# A minibinder for a Microbacterium PTS EIIB domain

The starting design is a 70-residue minibinder that rests its second and third helices against the target, a PTS EIIB type-3 domain-containing protein from Microbacterium sp.

Target sequence: MRILVICGAGASSTFVAQRLRSAAAASGVHVEVAAGTEDTLAGITEPVDIVLVGPHLESEFQRIRTVASAHESIAVLLPPDAFEDRDGSRILQLATAARAASVTE

Starting binder: SEMRVFRRSLRLVLEWVRENGINEFSEEQLMDHTSFKMAVRKKKIANKSEDERVEIIKEDAKEMILELLQ

A model of the two together, with the target as the first chain:
Amino acid sequence: MRILVICGAGASSTFVAQRLRSAAAASGVHVEVAAGTEDTLAGITEPVDIVLVGPHLESEFQRIRTVASAHESIAVLLPPDAFEDRDGSRILQLATAARAASVTE
Amino acid sequence: SEMRVFRRSLRLVLEWVRENGINEFSEEQLMDHTSFKMAVRKKKIANKSEDERVEIIKEDAKEMILELLQ
């Protein structure tokens, strides 16, 4: 599963990506996680399954979702409570659930 | 008032990184960190005073920066 994490200037996306990688390693789940910005999404050339969007970007989410859909990627706006635990389990669960729901069948 | 909490918290984060010689982050990145923490904490600190909210957001941003530097 390929995941792109988008926050504003990229530093918060690195933080989210590190927690997501840690949770995946602890659970034995294989993920490929990249941290970036909205510009990273616009320039992707490889398939991305899930785009995780930081909660502070709520006002931009619809635009980000439209761009993600053009790349056949599912965008998820992360809820603030996804960061209450420090191990990233909630973030991983949201990504996994979104991927499963996108299969629709 | 949320803009005021943001500006005050960011100012303190910028002063802290300068005082500690932390050069790994641009001002834009530090603004993003502060904004992220405000969004994450918004509901849980809504009933706190402006000074308390500023302190919480500033400490959260510092902790996140230190986590990234390990």

Binder helix 2 runs from the target's Cys7–Gly10 loop, past Pro55 and His56, to Phe83 and Glu84. Helix 3 lies beside the target's Phe15 and reaches its Arg86. Every structure and binding outcome here is a model's prediction, and none was measured in an assay. Each trial modifies the incumbent, the best design so far, and is compared with it.

## Around the target's Phe15 and Phe83

What does K37R do, given that the binder's Lys37 only grazes the target's Phe15? Predicted binding is essentially unchanged, and the incumbent stays. The model cannot place this variant reliably, so the arginine's contacts are unknown.

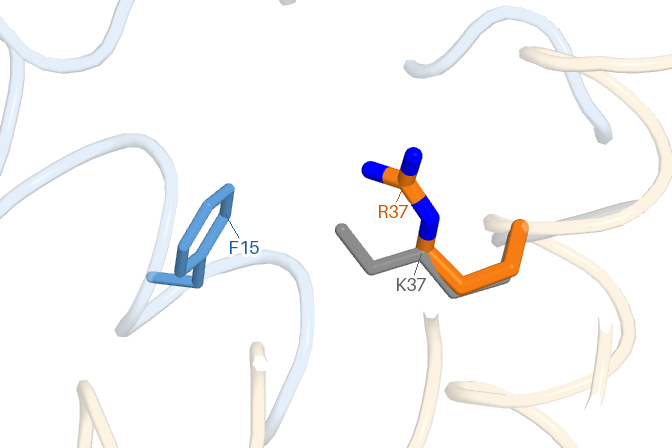
K37R near the target's Phe15, with the old side chain gray, the new one orange and target residues blue. Dashes in these pictures mark polar contacts in a single prediction; the text follows the consensus of the predictions, so the two can differ.

How do V40E and M64N fare, when Val40 touches the target's Phe83 and Met64 its Ser12 and Phe15? The pair is computed to be unfavorable, with no dependable pose. Both put polar groups against aromatic rings, probably weakening hydrophobic contact, though their effects cannot be separated.

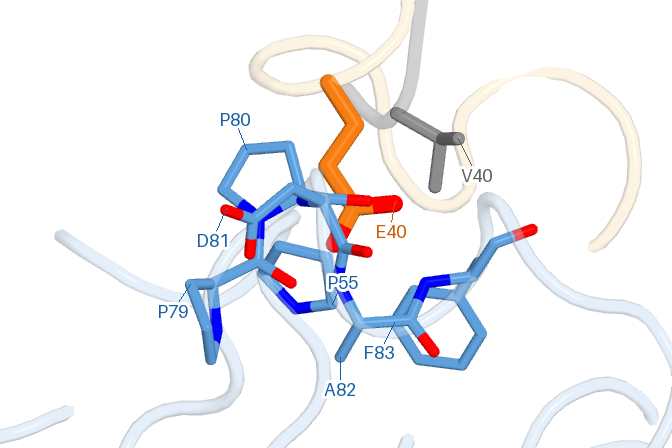
V40E, laid onto the incumbent's pose, near target residues including Pro55 and Phe83.

## Helix 2 along the target's loops

Gln29 lies against the target's Ala9 and Ala11, while Asp32 hydrogen-bonds to its Gly8 backbone, Ser12 and His56. What follows from Q29H with D32N? The variant is less likely to bind, by the model, and its placement is uncertain. Asparagine keeps aspartate's shape but lacks the charge that may suit this cluster of hydrogen-bond donors; the histidine could also contribute.

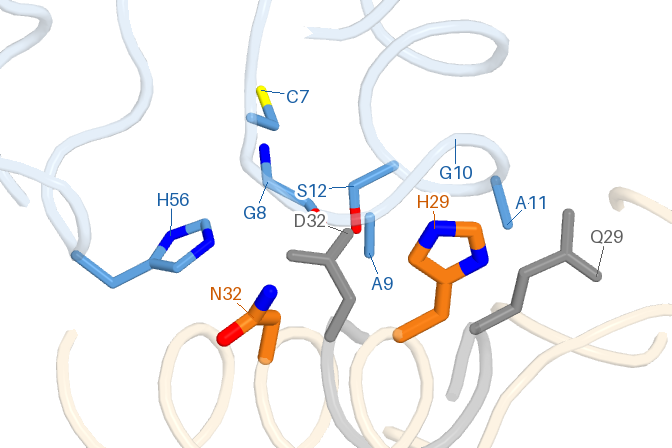
D32N and Q29H beside the target's Cys7–Ser12 stretch and His56.

Phe36 nestles among the target's Ser12, Phe15, Val16, Pro55, His56 and Phe83. What is the effect of F36S? Predicted binding is reduced, and no clear pose emerges. Serine would probably leave this largely nonpolar pocket empty.

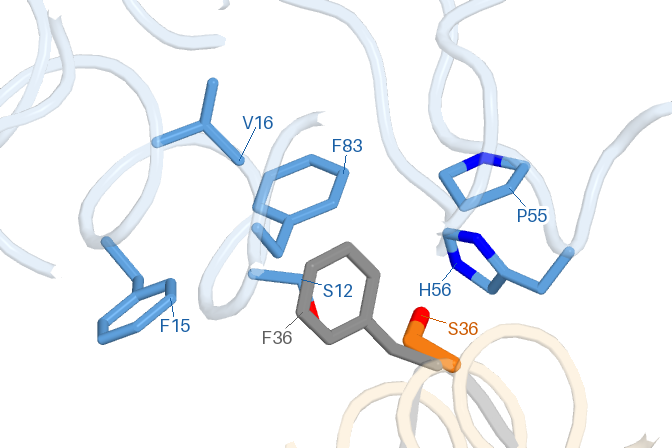
F36S, laid onto the incumbent's pose, among the target's Phe15, Val16, Pro55 and Phe83.

What about F36W in that pocket, with Q29R at the contact with the target's Ala9 and Ala11? This combination is computed to be unfavorable and cannot be positioned with confidence. Tryptophan may exceed the available space, or arginine may sit poorly by the loop.

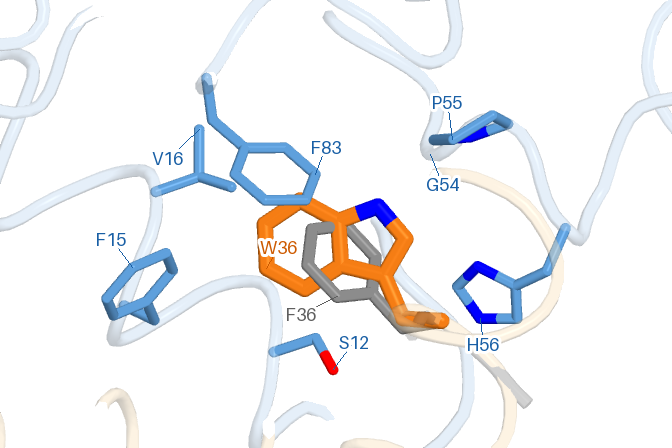
F36W among the target's Phe15, Val16, Pro55, His56 and Phe83.

## Helix 3 and its neighbors on helix 2

Glu63 forms a salt bridge with the target's Arg86, and Leu68 rests on its Thr14 and Phe15. How does the design respond to E63D with L68K? It is less likely to bind, by the model, and its contacts are unresolved. Aspartate keeps the charge but may fall short of the arginine, while lysine brings charge to a hydrophobic contact.

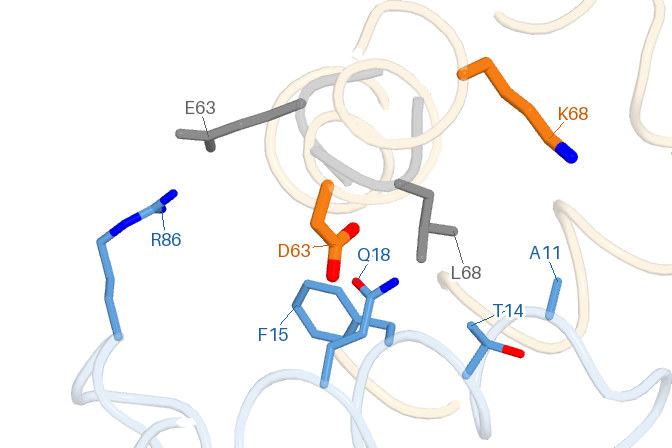
L68K and E63D, laid onto the incumbent's pose, near the target's Thr14, Phe15 and Arg86.

What happens with D32I and E67K, which replace the aspartate bonded to the target's Gly8, Ser12 and His56 and a glutamate touching its Phe15? Predicted binding is reduced, without a trustworthy pose. Isoleucine's side chain cannot hydrogen-bond, and lysine may be repelled by nearby target arginines. Either could account for the loss.

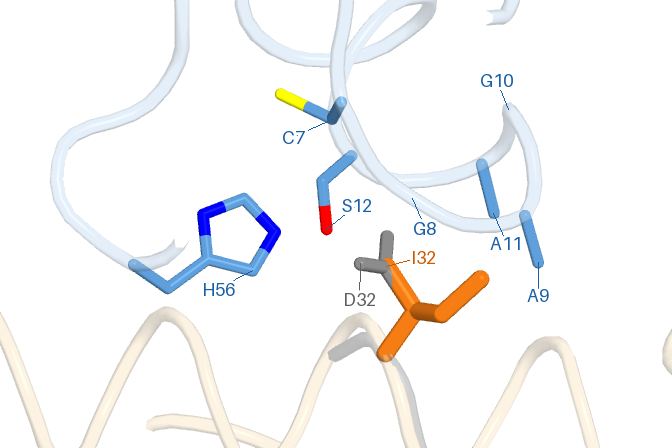
D32I, laid onto the incumbent's pose, beside the target's Cys7–Ser12 stretch and His56.

Met64 meets the target's Ser12 and Phe15, so what does M64F do alone? It is computed to be unfavorable, and the model settles on no arrangement. Since phenylalanine is also hydrophobic, the position may need methionine's slim, flexible shape as well as its nonpolar character.

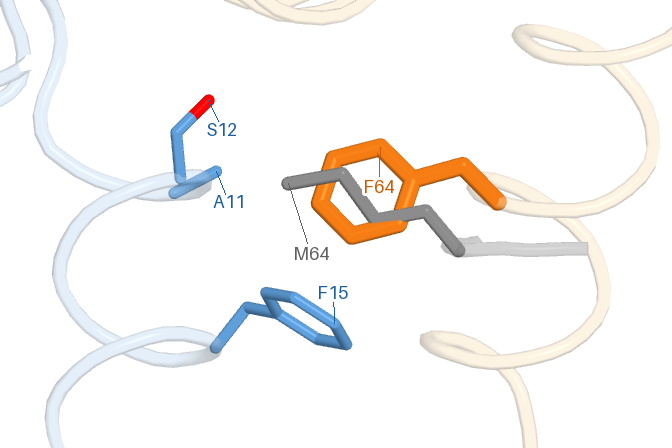
M64F near the target's Ala11, Ser12 and Phe15.

How does E63K alone affect the design, at the salt bridge with the target's Arg86? The variant is less likely to bind, by the model. Its pose is uncertain, but exchanging an attractive charge pair for two positive charges is a plausible cause.

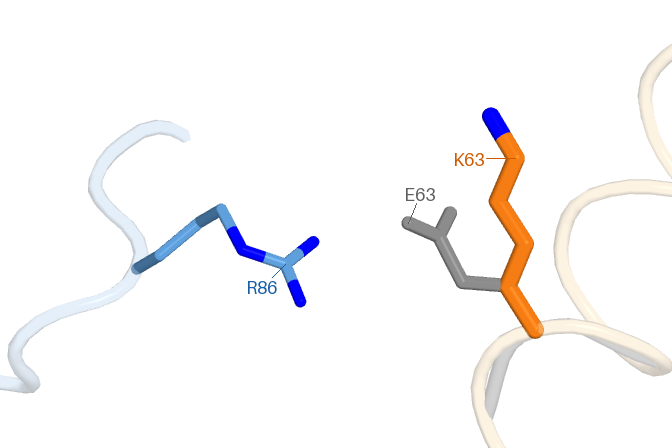
E63K, laid onto the incumbent's pose, near the target's Arg86.

What comes of F36W with E63I, changing both the ring in the pocket and the partner of the target's Arg86? Predicted binding is reduced, with no reliable placement. Isoleucine cannot form the salt bridge, and tryptophan may crowd the pocket, although neither appearance of F36W isolates its effect.

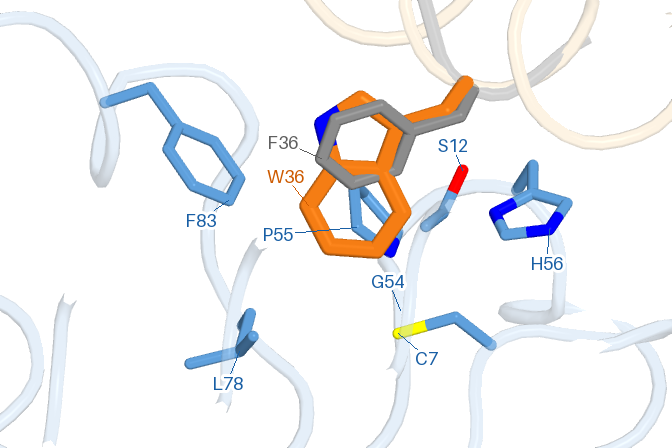
F36W near the target's Ser12, Pro55, His56, Leu78 and Phe83.

Gln29 touches the target's Ala9 and Ala11, and Met64 its Ser12 and Phe15. Where do Q29I and M64Y lead? Together they are computed to be unfavorable, and the pose is indeterminate. Tyrosine may share phenylalanine's apparent difficulty at position 64, but the isoleucine could matter too.

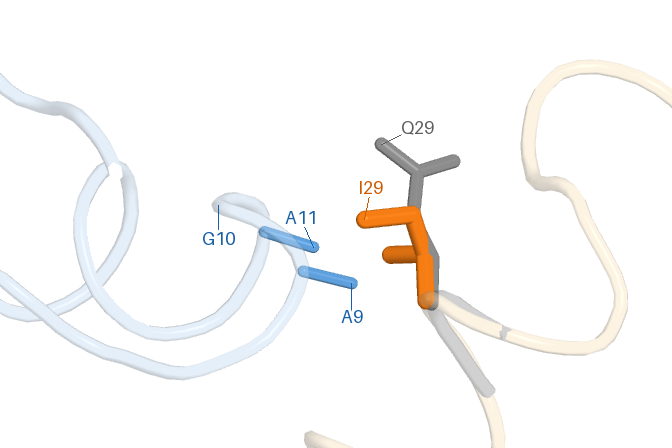
Q29I, laid onto the incumbent's pose, beside the target's Ala9, Gly10 and Ala11.

## The target helix from Ala11 to Arg19

His33 touches the target's Ala11 and hydrogen-bonds to its Ser12, while Lys37 brushes its Phe15. What results from H33I with K37R? Predicted binding is greatly improved, and this variant becomes the incumbent, carrying both replacements forward.

Ile33 keeps the Ala11 contact without the hydrogen bond, and Arg37 still only skims Phe15. The binder's Asp32 gains a hydrogen bond to the target's Ala11 backbone, while the binder's Phe25 loses contact with that alanine. Since K37R alone made little difference, H33I is the likelier cause, though the two may cooperate. A compact nonpolar side chain may suit the alanine and let Asp32 settle into the loop.

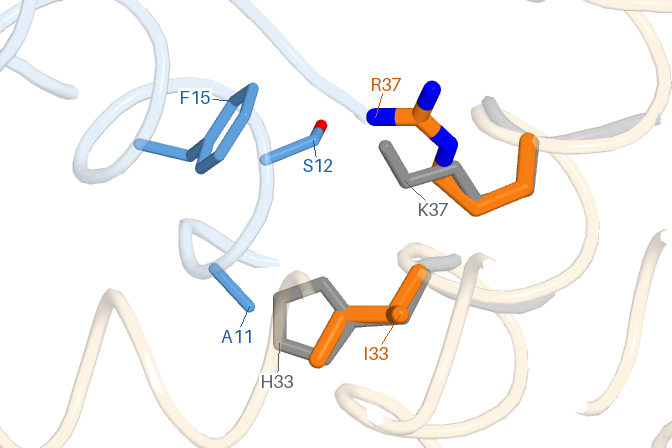
H33I and K37R near the target's Ala11, Ser12 and Phe15.

In this incumbent, Gln29 still touches the target's Ala9 and Ala11, and Glu67 both contacts its Phe15 and forms a salt bridge with its Arg19. How do Q29G and E67K fare? The variant is far less likely to bind, by the model, and has no credible pose. Glycine removes a contacting side chain and tends to loosen helices, while lysine reverses the charge facing Arg19. Both may contribute.

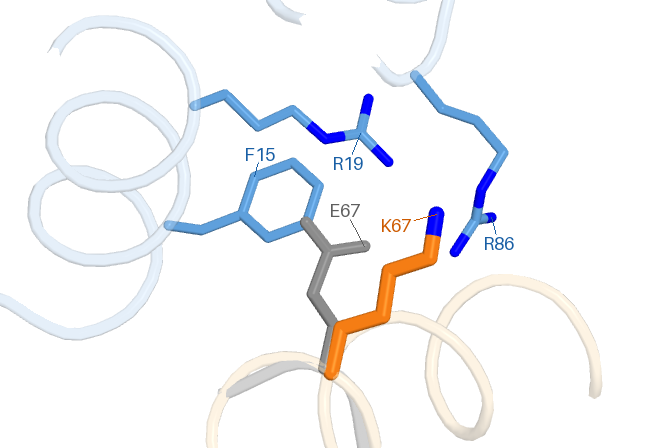
E67K, laid onto the incumbent's pose, near the target's Phe15, Arg19 and Arg86.

## Helix 1 and the face of helix 2

What does L12E do in binder helix 1, where Leu12 has no consistent contact with the target? Predicted binding is about the same, and the replacement is not kept. Glutamate makes no lasting contact either, which probably explains the indifference.

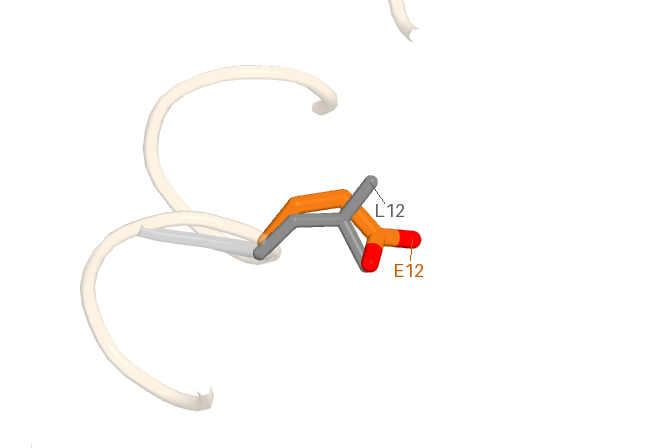
L12E, with no target residue close enough to be drawn.

Asp32 now hydrogen-bonds to the backbone of the target's Ala11 and Ser12 and to its Ser12 and His56 side chains, and Ser35 touches that histidine. What is the result of D32P with S35D? The pair is computed to be strongly unfavorable, leaving the binder's placement unclear. Proline cannot make those bonds and may distort helix 2. An aspartate at position 35 evidently does not compensate, and may do harm itself.

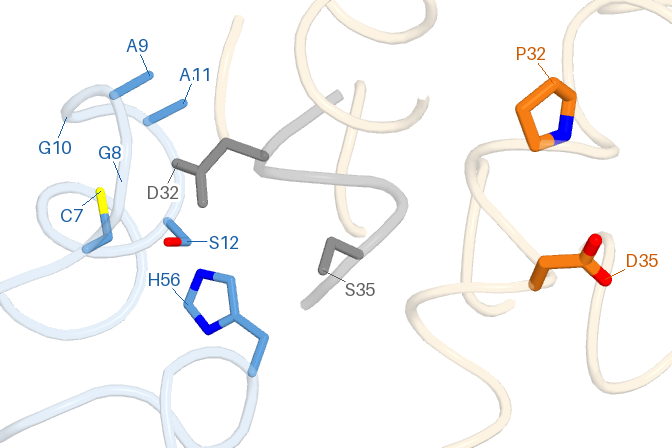
D32P and S35D, laid onto the incumbent's pose, beside the target's Cys7–Ser12 stretch and His56.

Lys42, also in helix 2, has no regular contact with the target. What does K42R do? The variant is more likely to bind, by the model, and becomes the incumbent. Arg42 makes no persistent contact either, so the contacts do not explain the gain.

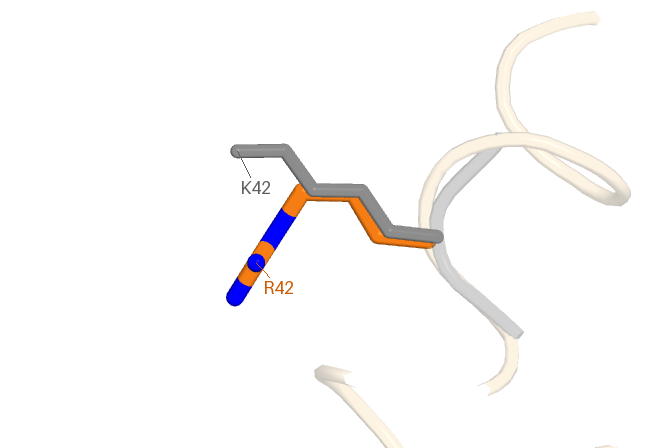
K42R, with no target residue close enough to be drawn.

## The whole interface

The best design overall carries H33I, K37R and K42R. Its predicted binding is greatly improved over the start, and its interface is modelled with confidence.

Final binder: SEMRVFRRSLRLVLEWVRENGINEFSEEQLMDITSFRMAVRRKKIANKSEDERVEIIKEDAKEMILELLQ

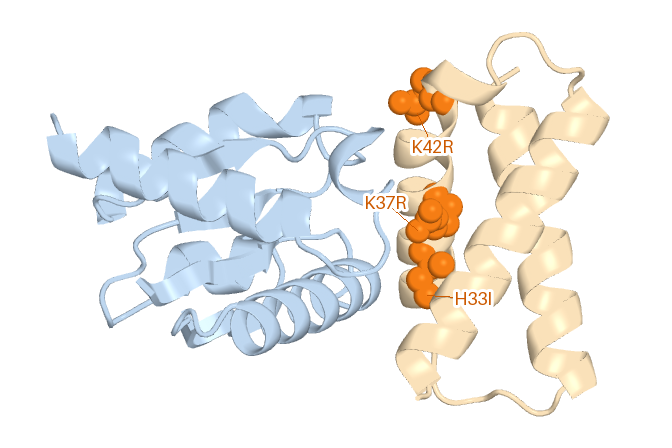
The final complex, with the target pale blue, the binder pale orange and the side chains that differ from the start as orange spheres.

On binder helix 2, the predictions favor Asp32, whose carboxylate bonds to backbone groups of the target's Gly8, Ala9, Ala11 and Ser12 and to its Ser12 and His56 side chains. Beside it, they favor Gln29 against the target's Ala9 and a nonpolar Ile33 against its Ala11. Phe36 fills the pocket lined by the target's Phe15, Val16, Pro55 and Phe83, with small nonpolar Ala39 and Val40 at the rim. Arg37 and Arg42 belong to the favored design without a clear interface role.

On helix 3, the predictions favor flexible, hydrophobic Met64 and nonpolar Leu68 over the target's Phe15, with Glu63 and Glu67 facing its Arg86 and Arg19. Lys44 on helix 2 complements the target's Glu84.

The clearest things to avoid, each predicted from a single replacement, are a small polar residue at binder position 36, an aromatic ring at 64 and a positive charge at 63. With less certainty, because the replacements came in pairs, the predictions also disfavor losing Asp32 or Gln29, enlarging Phe36, charging positions 40 or 68, and reversing the charge at 67.